Student: The target is a coiled coil domain-containing protein from Rhodobacterales.

Target sequence: MDNKQAYQEKLEAKLDEWHADIDKLRAKAEGAQADAKLTYEKNLKDLKEHRDKLEKELEKLRDTQTAAWHDIKRGADEAWDSMSKAMKDAYKRFT

Starting antibody Fv: VH: QVQLVQSGAEVKKPGSSVKVSCKASGYTFTDHYMHWVRQAPGQGLEWIGYIKLKRGVTEYNQKFKDKATITADESTNTAYMELSSLRSEDTAVYYCARLSFRSSYWGQGTLVTVSS VL: DIQMTQSPSTLSASVGDRVTITCSASSSVDNLHWYQQKPGKAPKLLIYTASNLASGVPARFSGSGSGTEFTLTISSLQPDDFATYYCHQNDFQPSTFGQGTKVEVK

Modelled complex:
């Protein structure tokens, strides 16, 4: 397994975790009272946008065949950090 | 190359139990969800549950929570699913699968036949 | 639970036909996949996240849709394409599959 493949496997694994985490937060939002529900739904939409951005970076990595992968890795690392921070902030709001 | 190899077919009596194994190779076993899916003869696919060791989580479809027990052994890269109190309606092919938002890898399936 | 309803349940077609299969979800999903399954074999991923072609899948397969309505299209059916097709959502627990669409020889 080369370094690019290992990096892609790591991202895919973590994105699957974040998919599961977002589902748990969605379930909690469905149980929320009406006055909080709109705020929870807005936060869930924001999380999904961060997730989607990282997924797009992962797709760029899959499609990159040559020397440009390190530049794409930098963008993916930034999207990873942004997603990680968004998830951490969301946990605080939903708890 | 990701590969999932399942244990062989089983013929069981009603009321007994069975433990199906799924040995994984070609990836970091603990980093990924391992799912179990069943398919009764002539029927569609039903999700049973998953396990991910790195997170310490096991989740079940409510339909199967009293039927299936999903475990895994990191030292052997092997996932297990035990079915208890077998009934004829539990006759199915049982698959392990690494499912993600963009890829899937499936074991070859294990036929469990429950008959008197 | 999110119910996934496919249409049609069975479809008779000839080689060269354009085949369209639909999947309706009871609530909005993002993570919608399409699988192909042949008798005695494990399912094979064709389309992930509604519209992305999985690795090694022929370009005659395509997916479209969002929200609750999704479509799998085979632009020109080949002999290898006679199989059962499933949509699958993996957004919400429990992960659920459609009931399947069998594409058979006319």

Tutor: The structures and binding outcomes here are predictions, with no measurements behind them.

Student: Numbering sequentially along each chain, do VH p.Ser100Gly and p.Phe101Trp improve affinity?

Tutor: No, predicted affinity drops. In CDR-H3, Ser100 hydrogen-bonds to target Glu12, a bond glycine cannot make without a hydroxyl. Trp101 keeps phenylalanine's packing on target Leu15, His19, Glu55 and Leu58, but trades Glu12 for Glu59. VH Glu59 also loses its salt bridge to target Lys24. Either swap could be responsible, so the starting design remains the current lead.

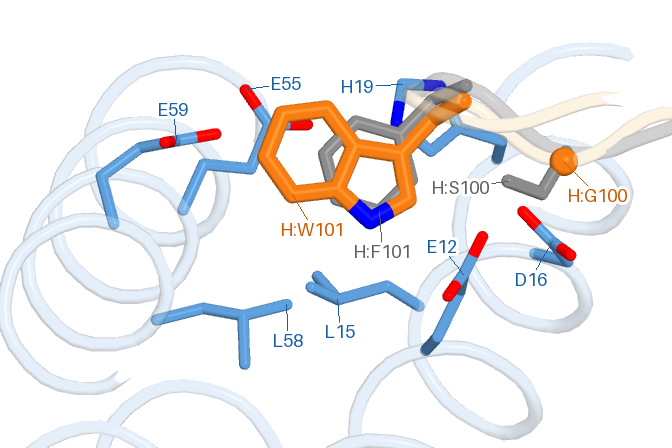
VH p.Ser100Gly and p.Phe101Trp near target Glu12, Leu15, His19 and Leu58, with old side chains gray, new ones orange and target residues blue. Here and below, any dashes link polar atoms that lie close in one sampled model; a bond that most other predictions lack is treated as absent in the text.

Student: Estimate whether VH p.Tyr27Phe with p.Phe101Gln improves, impairs or maintains binding.

Tutor: It likely impairs it severely, and the predicted complex becomes unreliable. Tyr27 in CDR-H1 only grazes target Glu9, whereas Phe101 lies against the target's leucines. Putting a polar amide in place of that ring is the likelier cause, though the swaps aren't separated.

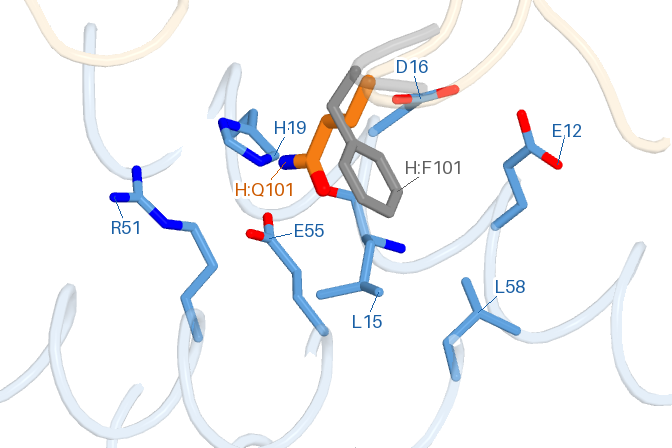
VH p.Phe101Gln laid onto the earlier design's pose, near target Leu15, His19 and Leu58.

Student: Is binding lost with VH p.Ser100Tyr and p.Phe101His plus VL p.Gln93Asn?

Tutor: Yes, predicted binding declines sharply, with no trustworthy placement on the target. Tyrosine may crowd the space where serine meets target Glu12, and histidine is more polar than phenylalanine. Gln93 in CDR-L3 only brushes target Asp23, so I suspect the VH swaps.

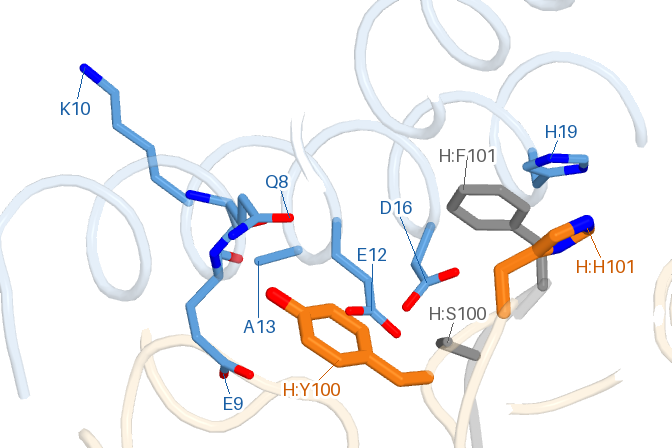
VH p.Ser100Tyr and p.Phe101His laid onto the earlier design's pose, near target Glu12, Asp16 and His19.

Student: Does VL p.Tyr48Phe show enhanced affinity over the current lead?

Tutor: No, predicted affinity is comparable. This framework tyrosine hydrogen-bonds to target Glu59 and Arg62, while phenylalanine hardly reaches either. Those bonds apparently add little, perhaps because water can replace them. Tyrosine stays.

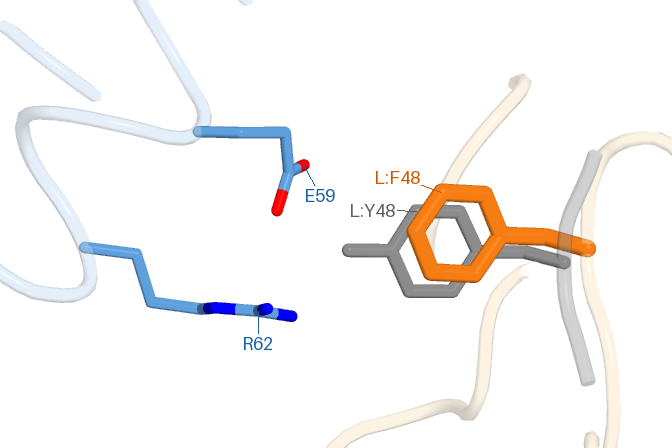
VL p.Tyr48Phe beside target Glu59 and Arg62.

Student: Does VL p.Asn31Arg reduce affinity?

Tutor: No, predicted affinity increases. Asn31 in CDR-L1 only skims target His19. The longer arginine rests against His19 and Arg51 and forms a salt bridge with Glu55, which plausibly outweighs repulsion from Arg51. VH Arg102 also gains hydrogen bonds to target Gln8 and the Leu58 backbone, although VH Phe101 loses its packing on His19. This variant becomes the current lead.

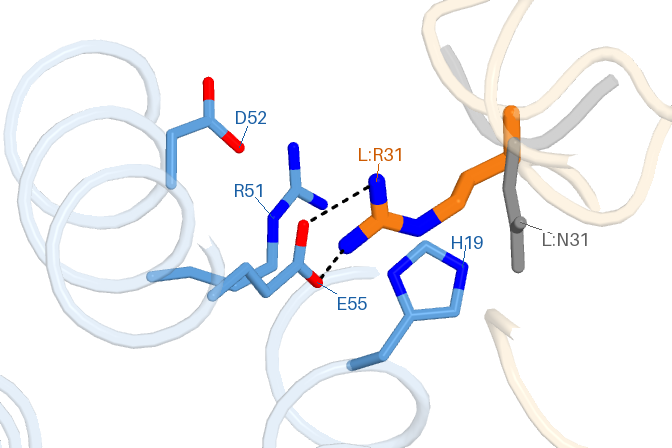
VL p.Asn31Arg among target His19, Arg51 and Glu55.

Student: In which direction do VL p.Tyr48Ile and p.Ser55Leu push binding?

Tutor: Nowhere; predicted binding stays put. Isoleucine gives up tyrosine's contacts with target Glu59 and Arg62, and Leu55 in CDR-L2 merely grazes Arg62, as serine does. Position 48 again looks tolerant. Neither swap is kept.

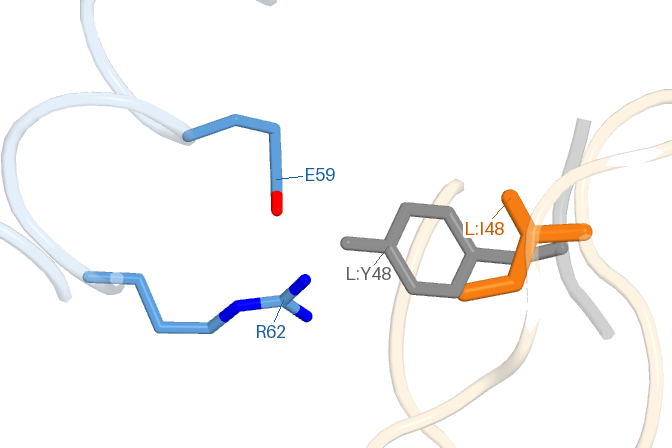
VL p.Tyr48Ile near target Glu59 and Arg62.

Student: Can you tell me whether VH p.Lys52Leu with VL p.Asn52Lys and p.Asp91Glu improves affinity?

Tutor: Yes, predicted affinity improves. In CDR-H2, Leu52 still packs against target Glu17, and VH Lys54 takes over the lost salt bridge. In CDR-L3, the longer Glu91 reaches target His19 and pairs with Lys48, both of which aspartate only brushes. VL Lys52 in CDR-L2 makes faint new contact with target Glu59, while VL Asp30 loses its bridge to Arg51. No single swap can take the credit, and all three enter the current lead.

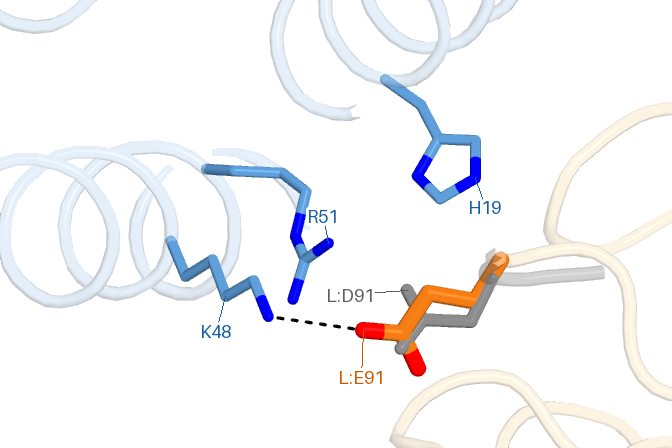
VL p.Asp91Glu near target His19, Lys48 and Arg51.

Student: What is your estimate for VL p.Arg31His with p.Phe92His?

Tutor: They likely improve binding. His31 exchanges the salt bridge to target Glu55 for a hydrogen bond and packs on His19, Arg51 and Glu55. Being mostly neutral, it probably eases repulsion from Arg51, which pairs with VL Asp30 again. In CDR-L3, Phe92 only leans on target Arg26, whereas His92 hydrogen-bonds to both Asp23 and Arg26. Polar rings seem to suit this charged surface, though their separate contributions are unknown. Both join the current lead.

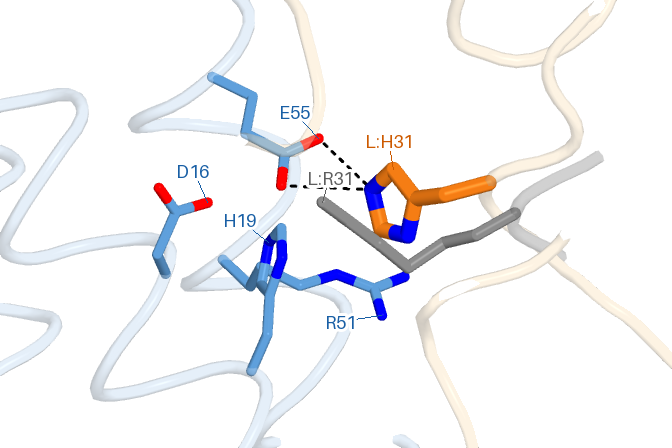
VL p.Arg31His among target His19, Arg51 and Glu55.

Student: Is binding lost with VH p.Tyr27Ala, p.Asp31Glu and p.Arg102His?

Tutor: No, it's predicted to be preserved. The two CDR-H1 positions have little contact to lose. In CDR-H3, His102 gives up arginine's salt bridges to target Glu12 and Glu59, but packs on Leu58 and Arg62 and bonds to Glu12 through its backbone. VH Arg98 picks up a bridge to Glu12, which may compensate. The current lead stands.

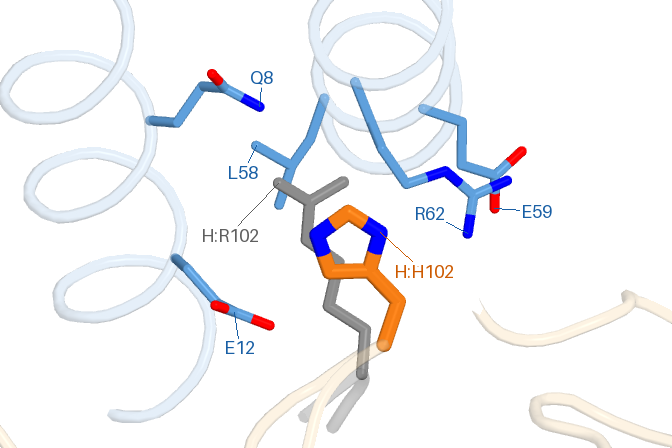
VH p.Arg102His near target Glu12, Leu58, Glu59 and Arg62.

Student: Does VL p.Tyr48Phe with p.Leu53His enhance affinity over the current lead?

Tutor: No, the prediction is comparable. Phe48 loses the hydroxyl's bonds but still rests on target Arg62. Position 53 in CDR-L2 bonds to Arg62 through its backbone, which histidine supplies just as leucine does. Neither is carried forward.

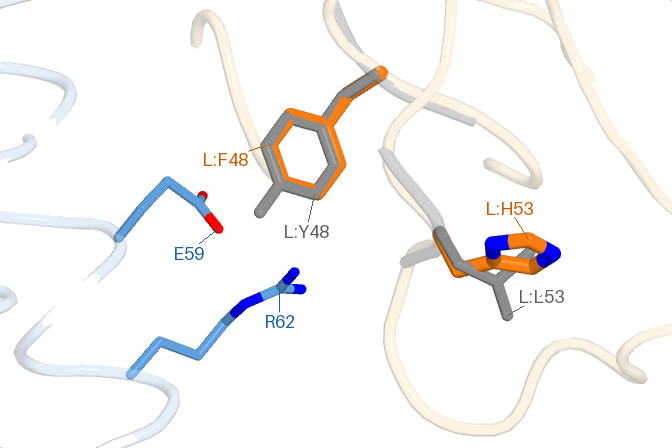
VL p.Tyr48Phe and p.Leu53His beside target Glu59 and Arg62.

Student: Do VH p.Arg55Trp and p.Leu99Val with VL p.Tyr48Met reduce affinity?

Tutor: Yes, predicted affinity falls steeply, and no dependable pose emerges. Arg55 in CDR-H2 forms salt bridges with target Glu17 and Asp21, which bulky, neutral tryptophan cannot do. That is my main suspect, since VL position 48 tolerates other swaps. Leu99 hardly meets target Asp16, but valine could still reshape CDR-H3. The current lead is unchanged.

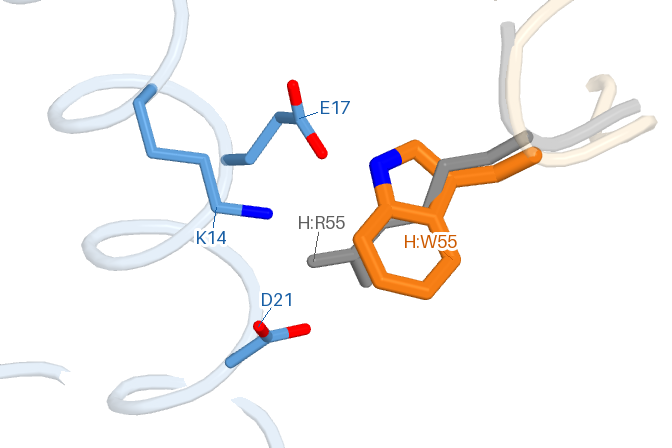
VH p.Arg55Trp laid onto the earlier design's pose, near target Lys14, Glu17 and Asp21.

Student: Which way do VH p.Tyr33Phe and p.Phe101Tyr push binding?

Tutor: Neither way, in the prediction. Phe33 in CDR-H1 lies against target Asp16 and Glu17 just as tyrosine does. Tyr101 retains the packing on target Leu15, His19, Glu55 and Leu58, although it and VH Ser100 lose contacts with Glu12. The six-membered ring seems to matter more than the hydroxyl at both sites. Neither swap is adopted.

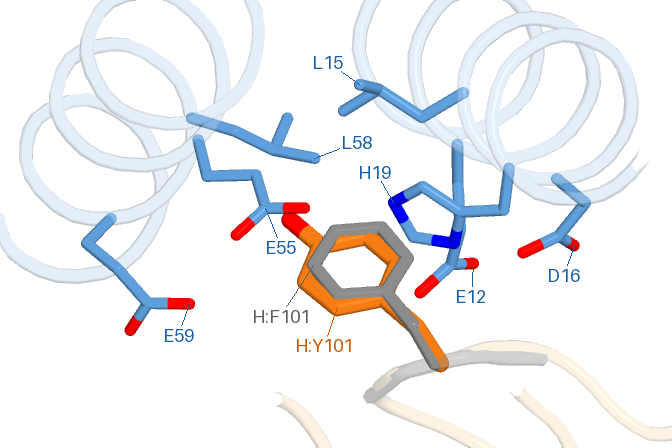
VH p.Phe101Tyr among target Leu15, His19, Glu55 and Leu58.

Student: Does VH p.Asp31Ser improve affinity?

Tutor: No, predicted affinity is steady. This CDR-H1 aspartate only brushes target Ala13 and Glu17, and serine brushes Ala13 alone. The position is probably too peripheral for its charge to matter, so aspartate stays.

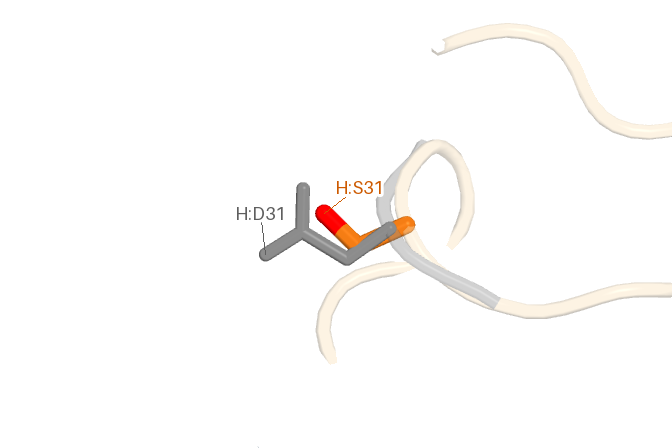
VH p.Asp31Ser, with no target residue close enough to be drawn.

Student: Estimate whether VL p.Ala54Gln improves, impairs or maintains binding.

Tutor: It likely maintains it. Ala54 in CDR-L2 is at the fringe of target Arg62, and glutamine finds no lasting partner despite its length. Alanine stays.

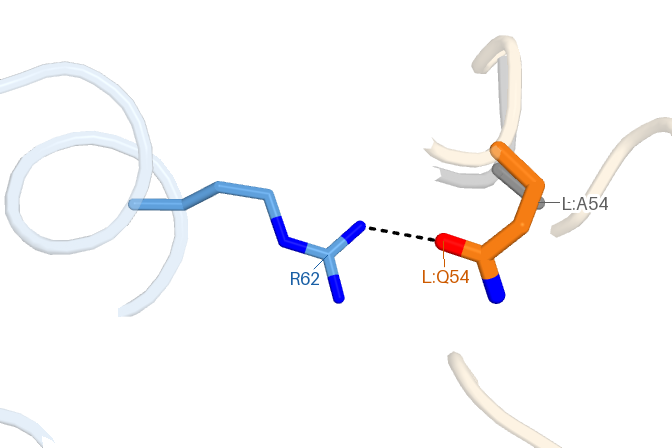
VL p.Ala54Gln near target Arg62.

Student: Is binding lost with VH p.Arg98Pro?

Tutor: No, predicted binding is preserved. Proline at the base of CDR-H3 removes the salt bridge to target Glu9, and VH Ser100 loses its hold on Glu12. The contacts don't explain why this costs so little. The swap isn't kept.

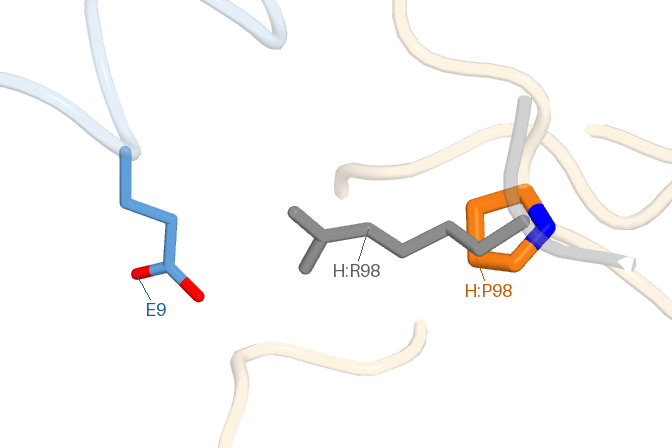
VH p.Arg98Pro near target Glu9.

Student: Which design comes out best?

Tutor: The current lead, which carries VH p.Lys52Leu and VL p.Asn31His, p.Asn52Lys, p.Asp91Glu and p.Phe92His. It is predicted to bind far better than the start, with a confidently modelled interface.

Its sequence: VH: QVQLVQSGAEVKKPGSSVKVSCKASGYTFTDHYMHWVRQAPGQGLEWIGYILLKRGVTEYNQKFKDKATITADESTNTAYMELSSLRSEDTAVYYCARLSFRSSYWGQGTLVTVSS VL: DIQMTQSPSTLSASVGDRVTITCSASSSVDHLHWYQQKPGKAPKLLIYTASKLASGVPARFSGSGSGTEFTLTISSLQPDDFATYYCHQNEHQPSTFGQGTKVEVK

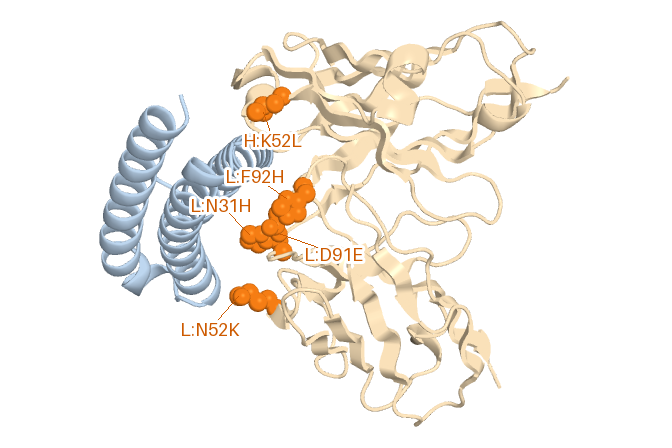
The whole final complex, with the target pale blue, the binder pale orange and side chains that differ from the start as orange spheres.

Student: What does this target want from a binder?

Tutor: The predictions favor phenylalanine or tyrosine at VH 101, against the helical patch around target Leu15, His19 and Leu58. Beside it they favor a small serine at VH 100 facing Glu12, along with a ring at VH 33 and arginine at VH 55 for Glu17 and Asp21. On VL, they favor histidine at 31 for target His19, Arg51 and Glu55, histidine at 92 for Asp23 and Arg26, and aspartate at 30 for Lys48 and Arg51. The trio of VH Leu52, VL Lys52 and VL Glu91 is favored as a group.

They argue against glutamine, histidine or tryptophan at VH 101, glycine or tyrosine at VH 100, and tryptophan at VH 55, though each appears only alongside other swaps. The swaps tried at VH 31, 98 and 102 and VL 54, and most at VL 48, leave predicted binding level, so a hydrogen bond or salt bridge in a model is not necessarily one the interface needs.